The target was a DUF4625 domain-containing protein from Bizionia.

Target sequence: MKKLIICLFAILTVSCSLSDDTETTYIELLPIESATVPEEFVRGETYDILVRFKIPTECHAYKDIYMQTEIGSVMIAIMSTVYSGDFDCPIINTDNTVEKSFTFKPLNQDLYVLKFWLGLNADGEDDYLIFEVPVVD

Starting nanobody, numbered sequentially along the chain: QVQLQESGGGLVQPGGSLRLSCAASGSISSFYQMGWYRQPPGKQREWVATILSRGILLYADSVKGRFAISRDNAKNTVYLQMNDLKPEDTAVYYCNAAEGGGPSWGQGTQVTVSS

In silico complex, binder last:
């Protein structure tokens, strides 16, 4: 009885798809829709400040809350990562409000001016939702 | 789509400075947001800095206090002033504009920080 040994020479080069996906990412600021801020701060207490925004397309992902200290104020904006490539980015038409928070601890100021970035107005200038929050001892 | 051209890269010793320029052509009305990214050798492209209008500047933590982004709207040019350069700042630096019908990227400029 002849036994045929079939040598399978198919080494699957599992070259995992070296598909030429030209996906790139970049940062885009998203406008804040609303925020929940206390009427006053107690000095030295830590607060969670809530921000709400919308994700505009299926290619946008929340990345972080960006805070920038300015003269007399703190500016807050939403950072997103945008995925870009040879694909469509459908506009999200459903209710997609996202809520995130950051911690805040009032220390050396008697008043904090929090500026939440709302995007650009019709004149191409930055627009803000502003809270003036006094600090009590 | 706007076309972006980076310049100002080169070889510099640690602690040195370079100023990168990104000159834009085409429609300027799409230029409210521009940024700098870099690709270190063997690594993925990473975000460095973003400028919205003249008043909002954002920086990655690794470059805060050493790098400064600025914009000259009359010249359609964005700058990246890089001070106190370190070997880990070695990368190809890319300019990006995120308006005008999607993202536009420049060709990149090489920055090498080596003793």

All structures and binding outcomes here were computed, not measured.

Trial 1 changed leucine 57 to glutamine in CDR2, and the variant was predicted to match the starting design. Both side chains only grazed target Tyr66 and Gln68, so polarity probably mattered little here. The substitution was not kept.

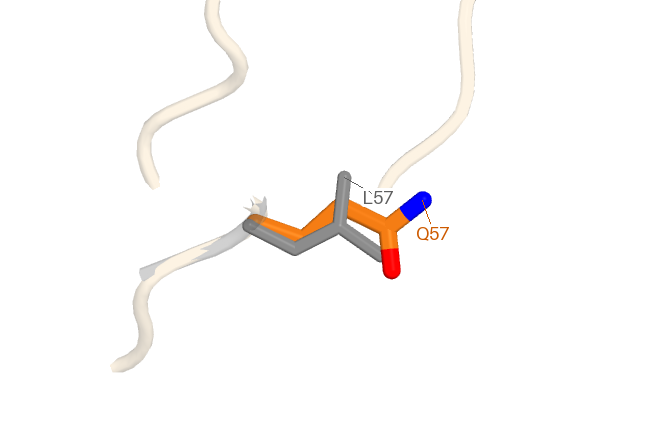
Leucine 57 to glutamine, with the old side chain gray and the new orange; target residues, blue elsewhere, are too distant to appear. Throughout, dashed lines are the polar contacts of just the one model drawn; only those that persist from model to model count as bonds in the text.

Carrying alanine 98 to valine in CDR3, the trial 2 binder was predicted to bind far better. Both residues rested against target Tyr26, but valine's two extra methyl groups probably covered the ring more fully. This became the working design.

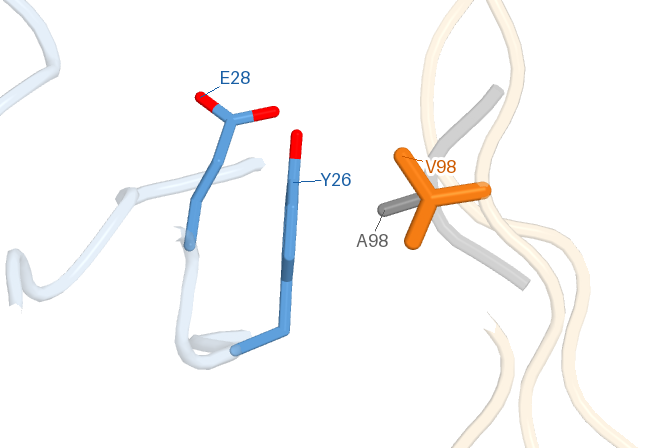
Alanine 98 to valine, with target Tyr26 and Glu28.

Trial 3, valine 98 to serine, greatly weakened predicted binding. The small, polar serine hardly reached target Tyr26, and binder Gln33 lost its hydrogen bond to the backbone of target Ile27. Nonpolar bulk seemed important here, and Val98 stayed.

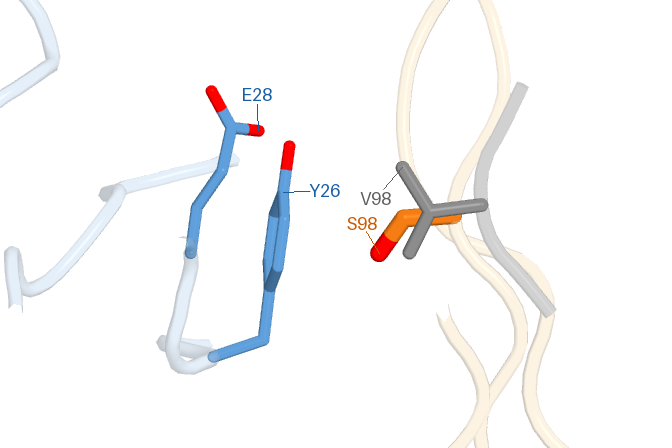
Valine 98 to serine, with target Tyr26 and Glu28.

Given tyrosine 32 to arginine in CDR1, trial 4 was expected to bind better. Tyrosine had hydrogen-bonded to target Glu28, whereas arginine formed a salt bridge with it. Pairing opposite charges plausibly explained the gain, and Arg32 joined the working design.

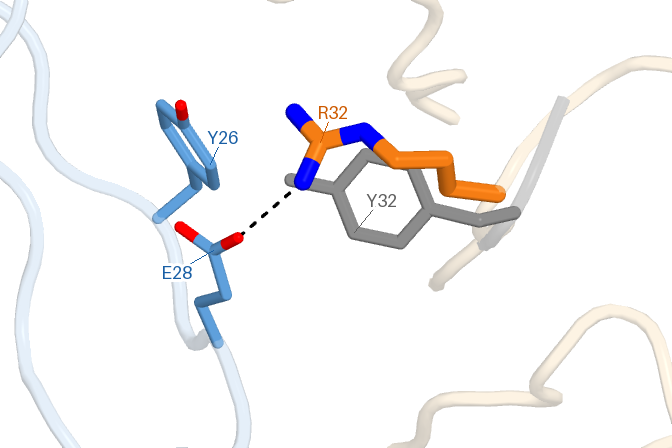
Tyrosine 32 to arginine, with target Tyr26 and Glu28.

Trial 5, valine 98 to leucine, probably made a worse binder. Leucine still lay against target Tyr26 and also reached Glu28, but binder Pro103 lost contact with target Ser84. The site appeared to fit valine better than either smaller or longer side chains, so it remained.

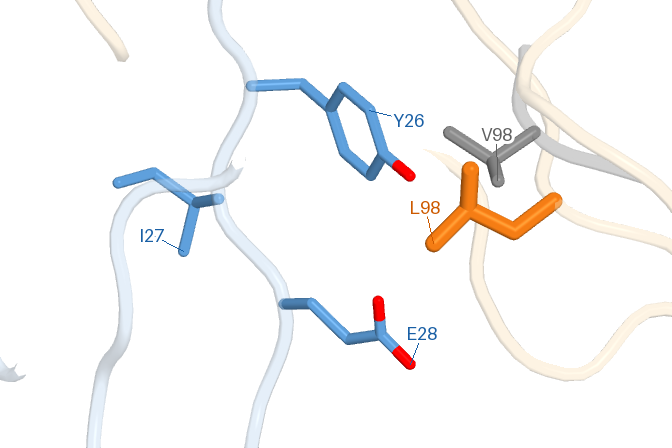
Valine 98 to leucine, with target Tyr26, Ile27 and Glu28.

Trial 6 changed leucine 58 to asparagine in CDR2, and the working design was predicted to remain by far the better binder. Leucine had nestled against target Leu29 and Tyr66, a hydrophobic patch presumably ill suited to a polar amide. The variant could not be placed confidently on the target and was dropped.

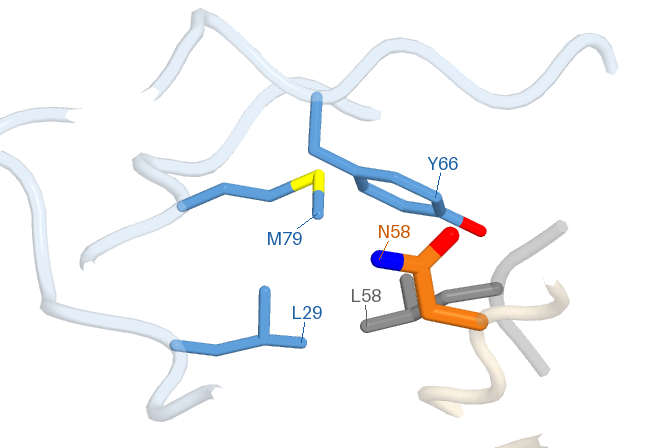
Leucine 58 to asparagine, with target Leu29, Tyr66 and Met79.

Carrying glutamine 33 to methionine in CDR1 and valine 98 to leucine, the trial 7 binder was predicted to bind far worse. Methionine touched target Glu28 and Leu29 but could not replace glutamine's hydrogen bond to the Ile27 backbone. Leu98 still met target Tyr26. Since leucine alone had cost less, losing Gln33 probably added to the penalty. Neither substitution was kept.

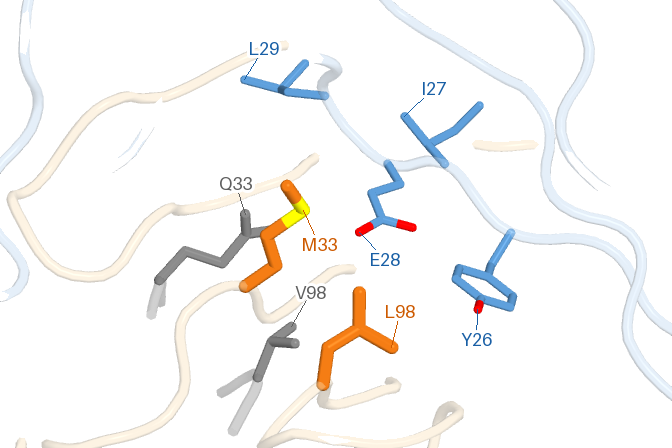
Glutamine 33 to methionine and valine 98 to leucine, with target Tyr26, Ile27, Glu28 and Leu29.

Trial 8, leucine 57 to phenylalanine, weakened predicted binding and was set aside. Like leucine, the ring only brushed target Tyr66 and Gln68, so the contacts did not explain the loss.

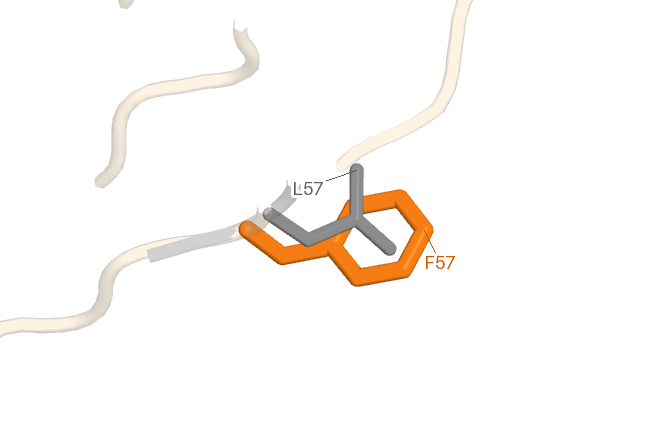
Leucine 57 to phenylalanine, with no target residue near enough to show.

Given serine 53 to arginine in CDR2, trial 9 was expected to bind better, and Arg53 entered the working design. Neither residue held a consistent contact with the target. Longer-range attraction to the acidic target was conceivable, but the cause remained unclear.

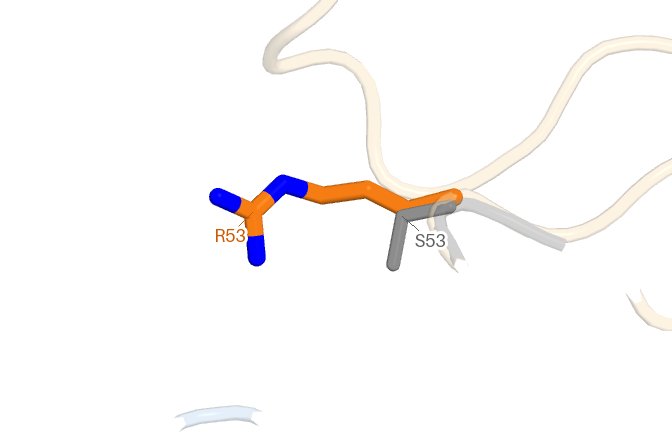
Serine 53 to arginine, with no target residue near enough to show.

Trial 10, arginine 32 to proline with glutamine 33 to arginine, probably made a far worse binder. It replaced the residues that bridged to target Glu28 and hydrogen-bonded to the Ile27 backbone, and no reliable binding position emerged. Proline may also have distorted CDR1, but the two effects could not be separated. Both were discarded.

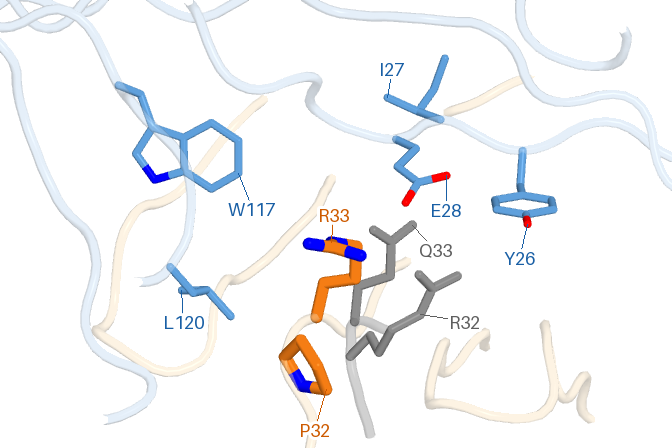
Arginine 32 to proline and glutamine 33 to arginine, with target Tyr26, Ile27, Glu28, Trp117 and Leu120.

Trial 11 changed arginine 54 to proline and tyrosine 59 to phenylalanine in CDR2, and the working design was predicted to remain much the better binder. Arg54 had formed a salt bridge with target Glu125 and a hydrogen bond to the Gly124 backbone; proline instead sat against Met75, Trp117, Asp126 and Tyr128. Phe59 lacked Tyr59's backbone hydrogen bond to target Tyr66.

The binder also shifted. Its Arg53 gained a salt bridge with target Asp126, but its Gln33 and Tyr37 both lost hydrogen bonds to the target's Ile27 backbone, which may have outweighed the new contacts. Neither substitution could be blamed alone, and neither was kept.

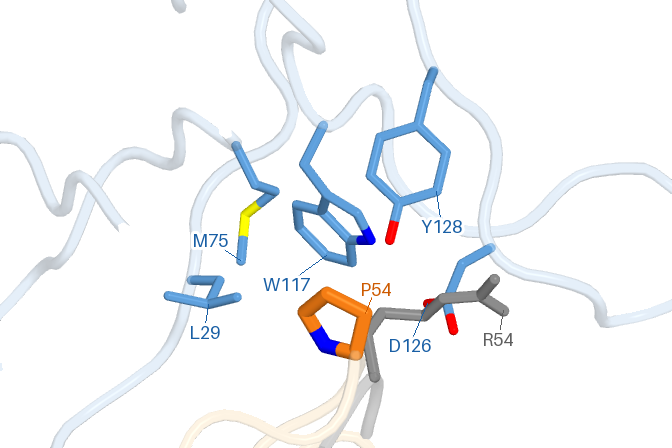
Arginine 54 to proline, with target Leu29, Met75, Trp117, Asp126 and Tyr128.

Carrying isoleucine 56 to methionine in CDR2, the trial 12 binder was predicted to bind much like the working design. Isoleucine had touched target Asp126, while methionine reached Met75 and Trp117. Binder Leu52 lost contact with target Leu29, perhaps making this an even trade. The working design was unchanged.

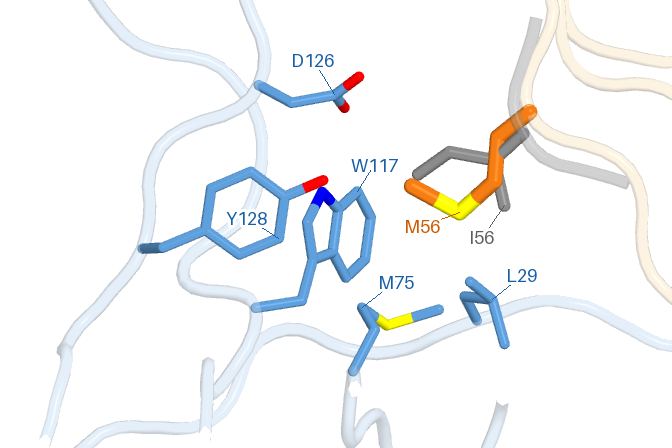
Isoleucine 56 to methionine, with target Leu29, Met75, Trp117, Asp126 and Tyr128.

Trial 13, methionine 34 to valine in CDR1, left predicted binding about the same and was not adopted. Neither residue consistently touched the target, in keeping with a position that usually faces the nanobody core.

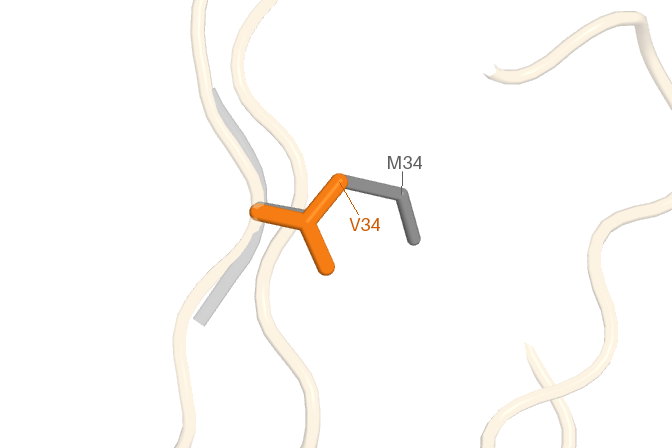
Methionine 34 to valine, with no target residue near enough to show.

Given arginine 54 to serine and isoleucine 56 to methionine, trial 14 was expected to bind better. Ser54 gave up arginine's bonds to target Gly124 and Glu125 and hydrogen-bonded to Asp126. Met56 now spread across target Met75, Trp117, Asp126 and Tyr128, although binder Leu52 and Leu57 lost contacts. Methionine alone had been neutral, so serine apparently contributed, either directly or by letting methionine settle. Both joined the working design.

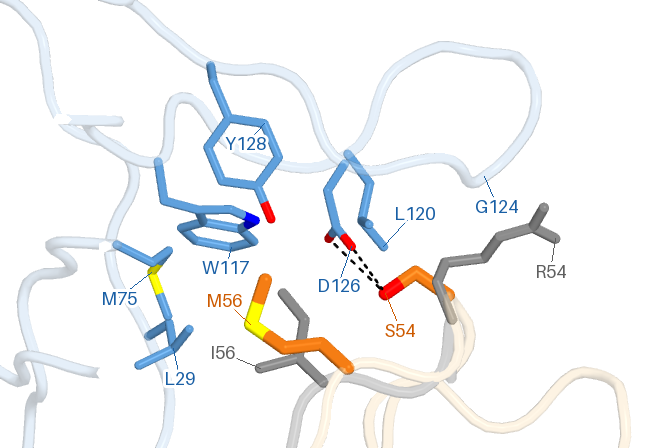
Arginine 54 to serine and isoleucine 56 to methionine, with target Leu29, Met75, Trp117, Leu120, Gly124, Asp126 and Tyr128.

Trial 15, leucine 58 to aspartate, probably made a far worse binder and was dropped. As with asparagine, no dependable binding position was found, suggesting again that target Leu29 and Tyr66 needed a hydrophobic partner.

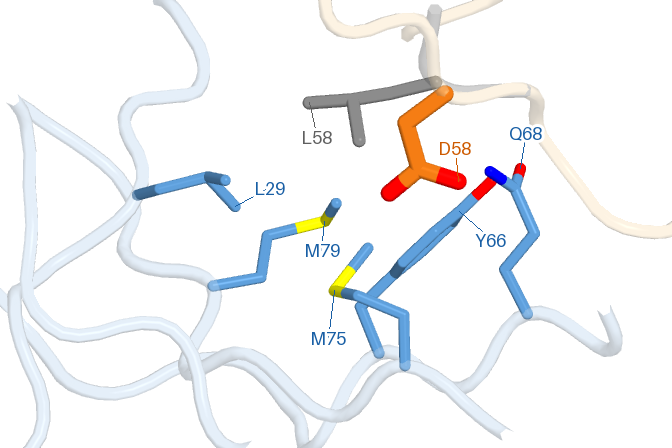
Leucine 58 to aspartate, overlaid on the earlier pose, with target Leu29, Tyr66, Gln68, Met75 and Met79.

The best design came from trial 14 and carried Arg32, Arg53, Ser54, Met56 and Val98. It was predicted to bind far better than the starting nanobody, with a confidently modelled interface.

Final sequence: QVQLQESGGGLVQPGGSLRLSCAASGSISSFRQMGWYRQPPGKQREWVATILRSGMLLYADSVKGRFAISRDNAKNTVYLQMNDLKPEDTAVYYCNAVEGGGPSWGQGTQVTVSS

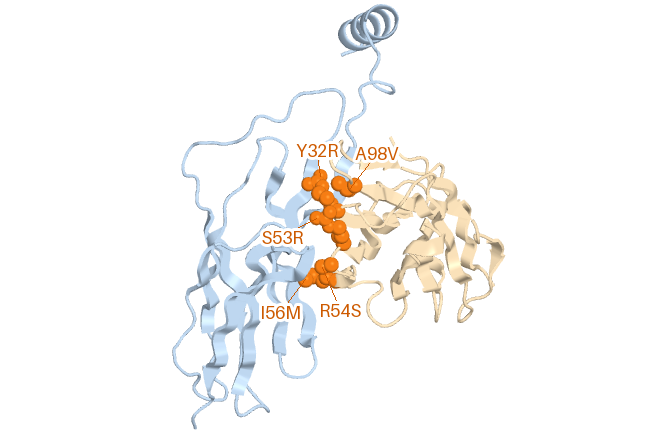
The final complex, target pale blue and binder pale orange, with side chains changed from the start as orange spheres.

The predictions favored two hydrophobic anchors on the binder: a compact valine at 98 against target Tyr26, and leucine at 58 against target Leu29 and Tyr66. They also favored arginine at 32 opposite target Glu28, and glutamine at 33, which joined binder Tyr37 in hydrogen-bonding to the target's Ile27 backbone. In CDR2, they preferred Ser54 and Met56 together at the target surface around Trp117 and Asp126, and Arg53 for reasons unknown. Binder Trp47, Tyr59, Lys64, Pro103 and Trp105 supplied further contacts but were never tested singly.

The predictions argued against asparagine or aspartate at 58, smaller or longer residues at 98, and phenylalanine at 57. They also disfavored the paired substitutions that put proline at 32 or 54, and every variant seen to lose the hydrogen bond from binder Gln33 to target Ile27.